The target was an Alba-like DNA/RNA-binding protein from Aphidomorpha, or possibly one domain of it: MSSLAASSETALVKEVFVSLKTPLKCHISRAVKHLELDNSILILNGLGKAIKNTIEIALQLQEKFQDTIIFDIQTSTAEIKDILEPLNEDDDYEGRTRSLSSIHIKISK

The starting binder was a nanobody of 113 residues: DVQLQASGGGSVQAGGSLRLSCVASQNISTNSFMGWYRQVPGSQRERVALILAGVALYAGSVEGRFTISRDNAKNSIYLQMNNLKPEDSAVYYCRAGGRRNYWGQGTQVTVSS

Predicted structure:
């Protein structure tokens, strides 16, 4: 028991940046394997279009692990104002606004 | 201690529409998700729609027909259900969650042929 107590103070942290190129099932399978380890922490990051898949991964993990895992969710949205330089110097510049969102889901036991 | 109150269920003919509402008794953080689940007796509760930070997710069976929305000023979410089918008949539960999970008591939706 003493060796387990000593190792329990060192969390096994895995940080994942969710990719649209990686099948959802692959993200979930890797996440399940990590969360089956004792004293494990999983951090899922989703940017822009990947946010939906990031949320879906977390929800499927919650369905599998139920109340043995806890979510700590942080979101941010940055507004990016793009200034389009005119092709001719005597034209006015054009401003465009777009949003860039991110999600950060910390999953712990 | 958060309580969720779901309403707006009822009976409708196939092809009809209903709008469900869910009001939270306290302010729910925008970093918490809210959503709708449904359950038919003898089956497990299934996720229908969920919203977090303006991002909506839908079950494939309802995508294009249902729309979830959230009004933070009213501590409320809504589910607009269009083109209802008999297989949409269920008790609909609202959920708010993240660190803690809160469930409403449910509202019955019955869609007849």

The site on the target combined a helical face, including Ile55, Glu56, Leu59, Gln62 and Glu63, with the strand from Ile70 to Thr75, nearby Ile103, and the loop residues Asp67 and Ile69. Numbering ran sequentially along each chain and followed no antibody scheme. Nothing was measured in a laboratory: all structures and effects on binding were computed. Each round was compared with the parent sequence, meaning the best design up to that point.

We began with Phe33His in the binder's CDR1, where the phenylalanine rested against the target's Leu59. Predicted affinity fell. The model could no longer place the binder with confidence, so there were no new contacts to read. Histidine is smaller and more polar, and was probably a poorer partner for the leucine.

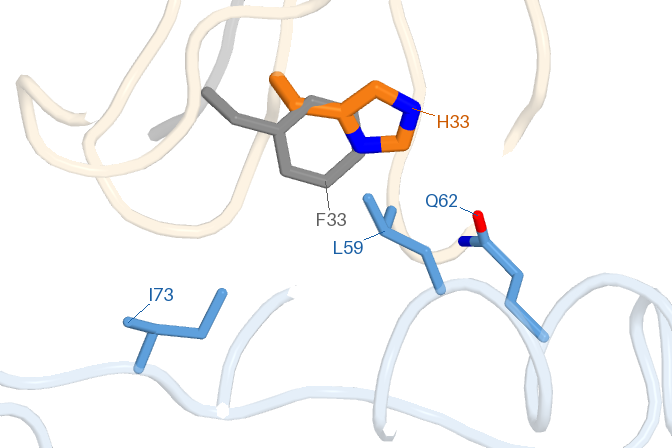
Phe33His near the target's Leu59, Gln62 and Ile73, with the old side chain in gray, the new one in orange and target residues in blue. In every panel, a dashed line is a polar contact in that particular model; the description keeps to bonds found in a majority of the models.

Round two, Asn31Leu, also in CDR1, replaced an asparagine that made a hydrogen bond to the target's Thr75. By the model, this variant was less likely to bind. Its position on the target was uncertain. Leucine is close to asparagine in size but has no polar group on its side chain, so the lost hydrogen bond was a plausible cause.

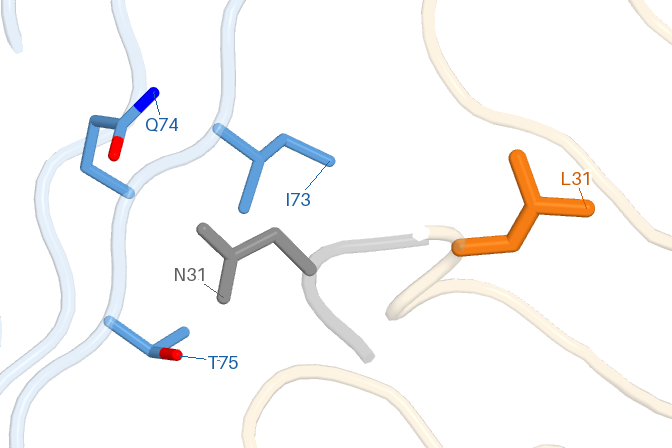
Asn31Leu, with the variant laid onto the earlier design's pose, beside the target's Ile73, Gln74 and Thr75.

Next came Arg99Gln in CDR3, where the arginine lay against the target's Ile70. The mutation was predicted to be harmless, though it brought no gain, and the parent sequence stayed. Glutamine only grazed the target's Ile70, Phe71 and Asp72. In this background, neither the arginine's charge nor its reach seemed essential.

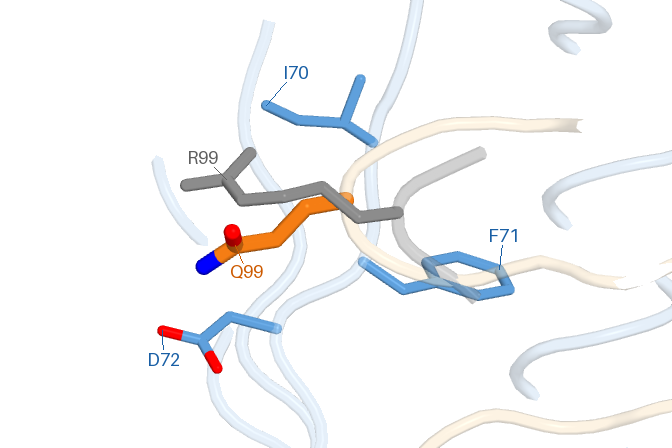
Arg99Gln with the target's Ile70, Phe71 and Asp72.

Arg99Trp put a large aromatic group in place of that same arginine next to the target's Ile70. This was predicted to be harmful. Tryptophan made only glancing contact with the isoleucine, and the binder's framework residue Arg47 lost its salt bridge to the target's Glu63. Since flexible glutamine had been tolerated, the rigid ring may have disturbed how the binder sat.

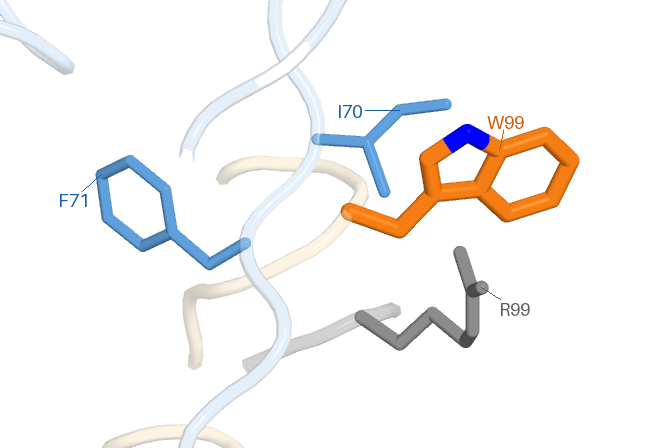
Arg99Trp with the target's Ile70 and Phe71.

Round five tried Phe33Met, exchanging the ring that lay on the target's Leu59 for a flexible hydrophobic chain. Predicted affinity dropped sharply, and no reliable complex emerged. Hydrophobicity alone was apparently insufficient here, and the side chain may have needed a firmer shape.

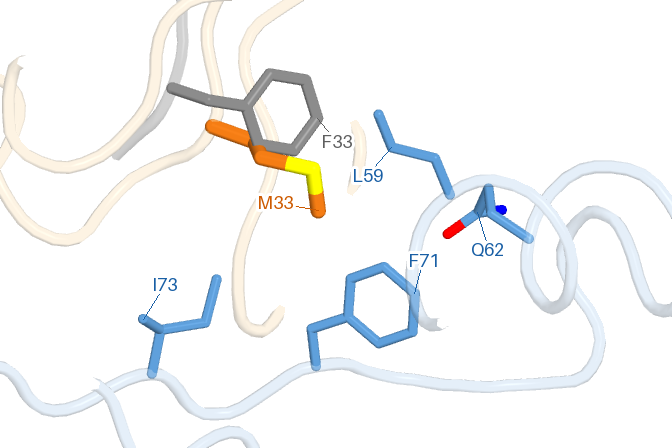
Phe33Met among the target's Leu59, Gln62, Phe71 and Ile73.

With Phe33Ala, the same neighbor of the target's Leu59 was cut back to a methyl group. The model judged this binder much less likely to bind and found no convincing placement for it. Removing the ring presumably left a gap over the leucine.

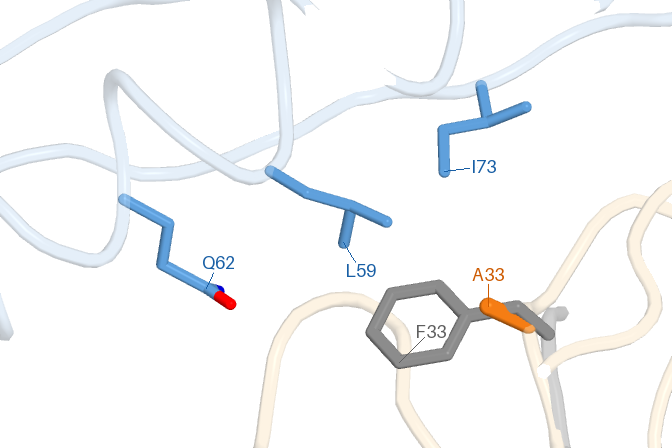
Phe33Ala, with the variant laid onto the earlier design's pose, near the target's Leu59, Gln62 and Ile73.

Round seven moved to CDR2 with Leu52Tyr. The leucine nestled among the target's Ile55, Ile73 and Ile103, where helix and strands met. The mutation was predicted to be very harmful. The binding arrangement became uncertain, and the likely reason was that a long, flat side chain with a polar tip could not fit where the compact leucine had.

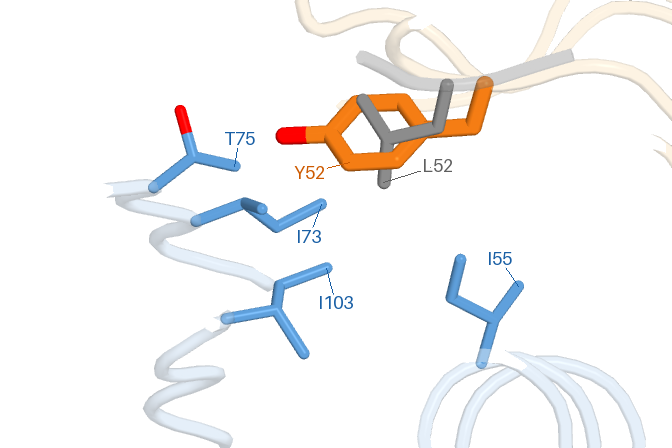
Leu52Tyr among the target's Ile55, Ile73, Thr75 and Ile103.

Leu50Val shortened another CDR2 leucine, one that touched the target's Leu59. Predicted affinity rose substantially, and this variant became the parent sequence. Valine touched the same leucine, so the contacts at this position did not explain the gain. One possibility was that a shorter side chain, branched close to the backbone and well suited to a strand, let the surfaces settle closer together.

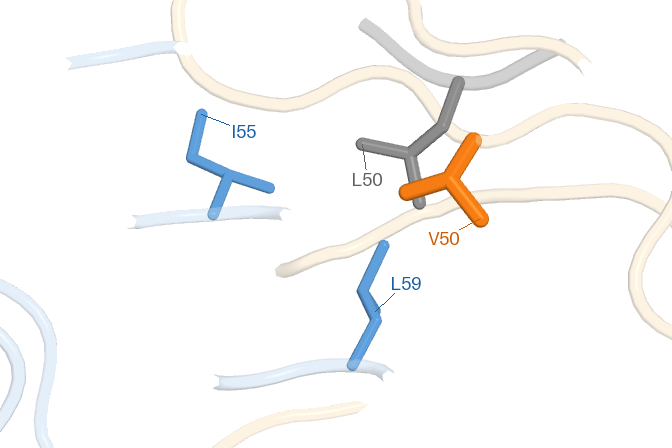
Leu50Val beside the target's Ile55 and Leu59.

On that background came Asn31Trp, at an asparagine that now leaned on the target's Ile73. Predicted affinity held about level, and the mutation was not kept. Tryptophan found no lasting partner. The binder's Phe33 lost contact with the target's Phe71, its Leu52 left the target's Ile103, and its Gly98 lost a backbone hydrogen bond to that same Phe71. A new salt bridge from the binder's Arg95 to the target's Asp67 may have offset those losses.

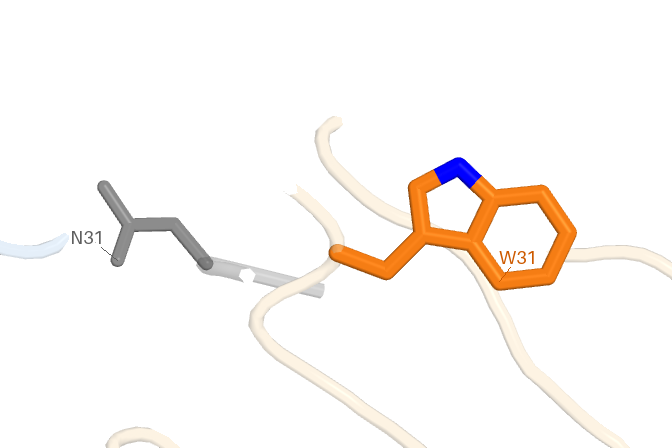
Asn31Trp, with the old binder laid onto the new pose and no target residue close enough to be drawn.

Round ten, Gly98Leu, added a side chain in CDR3 where the glycine formed a backbone-to-backbone hydrogen bond with the target's Phe71. The result was less likely to bind, by the model. Leucine merely brushed the phenylalanine. The binder's Arg99 lost both its own backbone bond to the target's Phe71 and its salt bridge to the target's Asp72, while the binder's Asn31 came off the target's Ile73. Glycine can adopt backbone angles that other residues resist, which probably let this loop lie along the target strand.

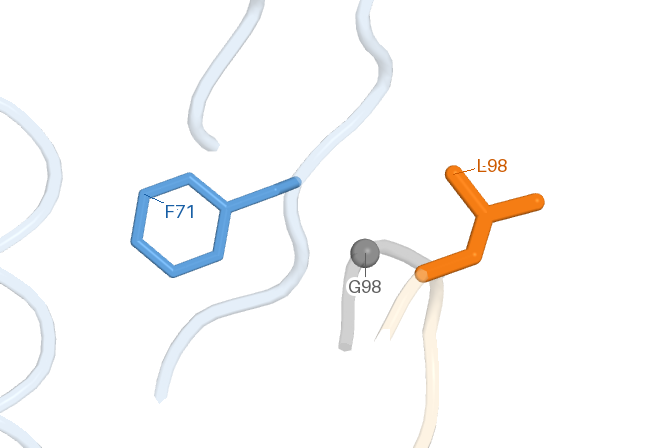
Gly98Leu beside the target's Phe71.

We returned to CDR1 with Phe33Ile, the phenylalanine by now touching both Leu59 and Phe71 of the target. The exchange was predicted to be neutral, leaving the parent sequence as it was. Isoleucine kept both partners and also reached the target's Ile73. An aromatic ring was therefore dispensable, at least alongside the binder's Val50. A bulky, fairly rigid hydrophobic group seemed to suffice, which histidine, methionine and alanine had not supplied in the starting design.

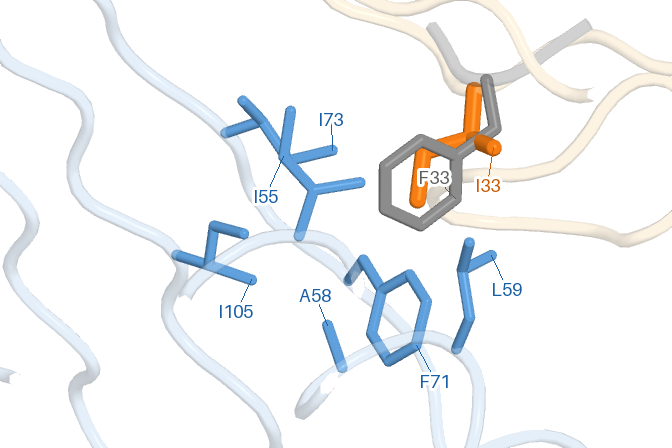
Phe33Ile surrounded by target residues including Ile55, Leu59, Phe71 and Ile73.

Leu52Asp introduced a negative charge where the leucine met the target's Ile55, Ile73 and Ile103. Predicted affinity fell steeply, and the model could not settle on a bound arrangement. Burying a carboxylate among isoleucines strips away its water and offers nothing in return. Taken with the tyrosine result, this suggested a spot selective for both size and nonpolar character.

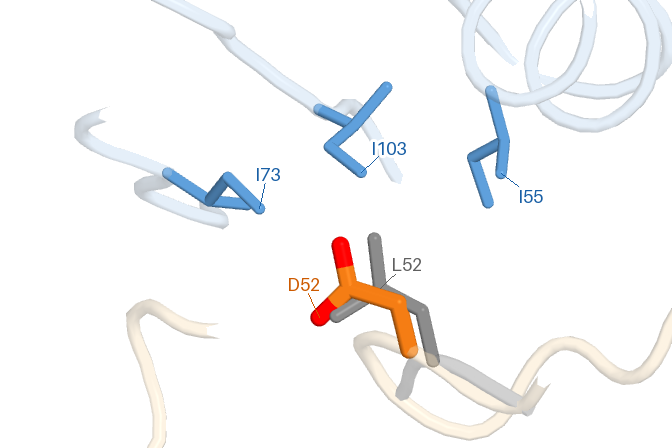
Leu52Asp among the target's Ile55, Ile73 and Ile103.

Round thirteen was Ser32Tyr, at a CDR1 serine with no consistent contact with the target. It was predicted to be helpful and was carried forward with Leu50Val. The tyrosine had no regular partner on the target either. Elsewhere, the binder's Ala53 came to rest on the target's Thr75, and the binder's Asn101 lost a hydrogen bond to the target's Asp67. Any benefit was probably indirect, perhaps through the shape of the loop, but the contacts left the cause open.

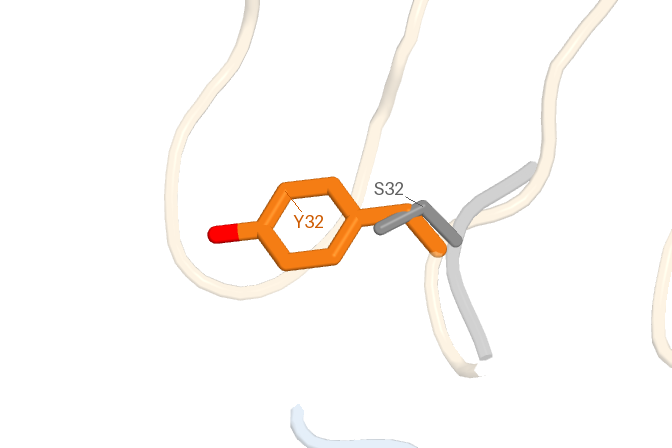
Ser32Tyr, with no target residue close enough to be drawn.

Phe33Tyr then added a hydroxyl to the ring lying against the target's Leu59 and Phe71. By the model, the binder became more likely to bind, and the mutation joined the parent sequence. Tyrosine preserved both contacts and also touched the target's Gln62, forming a hydrogen bond with it. The binder's Arg95 gained a salt bridge to the target's Asp67, and the binder's Asn101 met that aspartate and bonded to the backbone of the target's Ile69, although the contact between the binder's Ala53 and the target's Thr75 disappeared. Tyrosine seemed to suit this boundary, with its ring covering the hydrophobic patch and its hydroxyl reaching the polar rim.

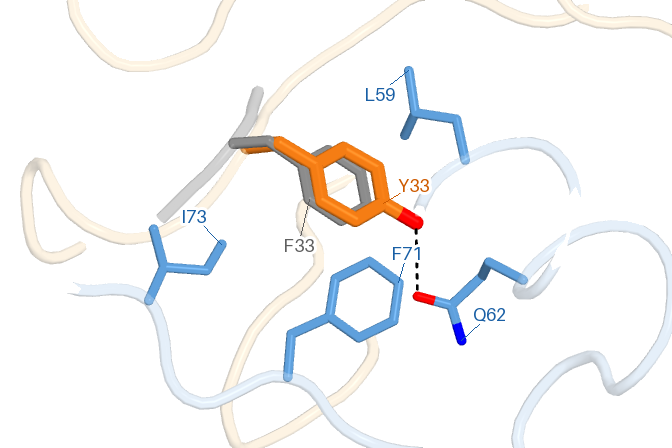
Phe33Tyr with the target's Leu59, Gln62, Phe71 and Ile73.

Round fifteen tested Asn31Phe. In this parent sequence, the asparagine lay against the target's Ile73 and made a hydrogen bond to its backbone. The model rated the mutation very harmful. Phenylalanine held no stable contact, and the binder shifted. Its Tyr32 moved onto the target's Phe71 and Ile73, and its Tyr37 bonded to the target's Glu63. However, the binder's Tyr33, Leu52 and Leu57 lost the target's Phe71, Ile103 and Lys52, respectively. The small polar side chain had probably helped keep the binder aligned with the strand.

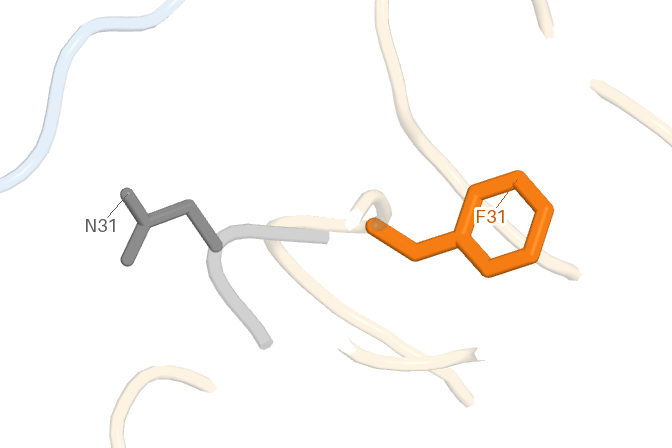
Asn31Phe, with the old binder laid onto the new pose and no target residue close enough to be drawn.

Asn101Tyr changed a CDR3 residue that touched the target's Asp67 and made a hydrogen bond to the backbone of the target's Ile69. Predicted affinity was essentially unchanged, so the asparagine stayed. Tyrosine kept both interactions and extended to the target's Gln62 and Ile70. Meanwhile that glutamine lost its hydrogen bond with the binder's Tyr33 and its contact with the binder's Arg95. The larger ring appeared to trade existing interactions for new ones of similar worth.

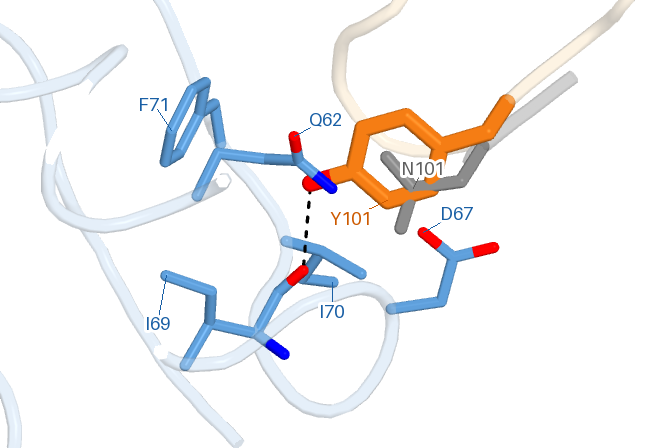
Asn101Tyr with the target's Gln62, Asp67, Ile69, Ile70 and Phe71.

Round seventeen revisited Asn31Trp, now with tyrosines at binder positions 32 and 33, and with the asparagine both touching the target's Ile73 and bonding to its backbone. This time the variant was far less likely to bind, by the model. Tryptophan again found no steady partner. The binder's Tyr32, Tyr37 and Arg99 picked up the target's Ile73, Glu63 and Ile70, respectively. However, the binder's Tyr33 and Gly98 lost their hold on the target's Phe71, and its Leu52 left the target's Ile103. A mutation tolerated earlier may have become costly because there was now a hydrogen bond to lose, and because the salt bridge to the target's Asp67 was no longer there to be gained.

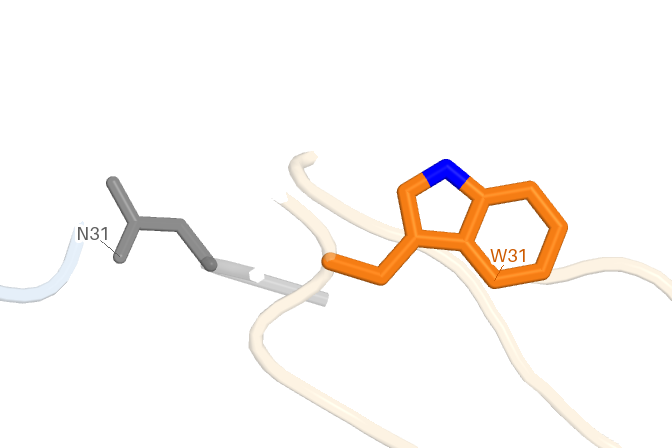
Asn31Trp on the later parent sequence, with the old binder laid onto the new pose and no target residue close enough to be drawn.

The best design overall was Leu50Val+Ser32Tyr+Phe33Tyr, which had a confidently modelled interface and was predicted to bind far better than the start: DVQLQASGGGSVQAGGSLRLSCVASQNISTNYYMGWYRQVPGSQRERVAVILAGVALYAGSVEGRFTISRDNAKNSIYLQMNNLKPEDSAVYYCRAGGRRNYWGQGTQVTVSS

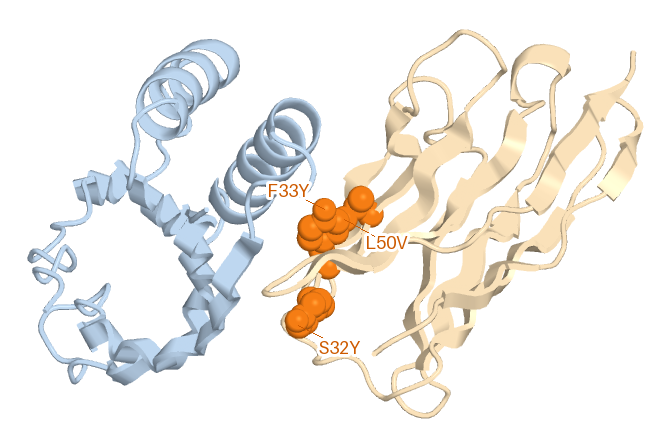
The final complex, with the target in pale blue, the binder in pale orange and the side chains that differ from the start as orange spheres.

For this target, the predictions favored a closely fitted hydrophobic center. On the binder, that meant leucine at 52 among the target's isoleucines, valine at 50 against the target's Leu59, and a bulky, firm side chain at 33, ideally tyrosine reaching the target's Gln62. The binder's Val55 and Leu57 covered the helix around the target's Ile55, though neither was varied. Tyrosine at binder position 32 was favored for reasons that remained unclear.

Around that center, the model preferred polar contacts along the target strand, with a small hydrogen-bonding asparagine at binder position 31 and glycine at 98 to permit backbone pairing. The binder's Arg47 met the target's Glu56 and Glu63, its Arg95 met the target's Asp67, and its Arg99 met the target's Asp72, although only the last of these arginines was varied and glutamine had served about as well early on. Binder position 101 accepted asparagine or tyrosine. The predictions argued against tyrosine or a negative charge at 52, small or floppy residues at 33, hydrophobic replacements at 31, and added bulk at 98 or 99.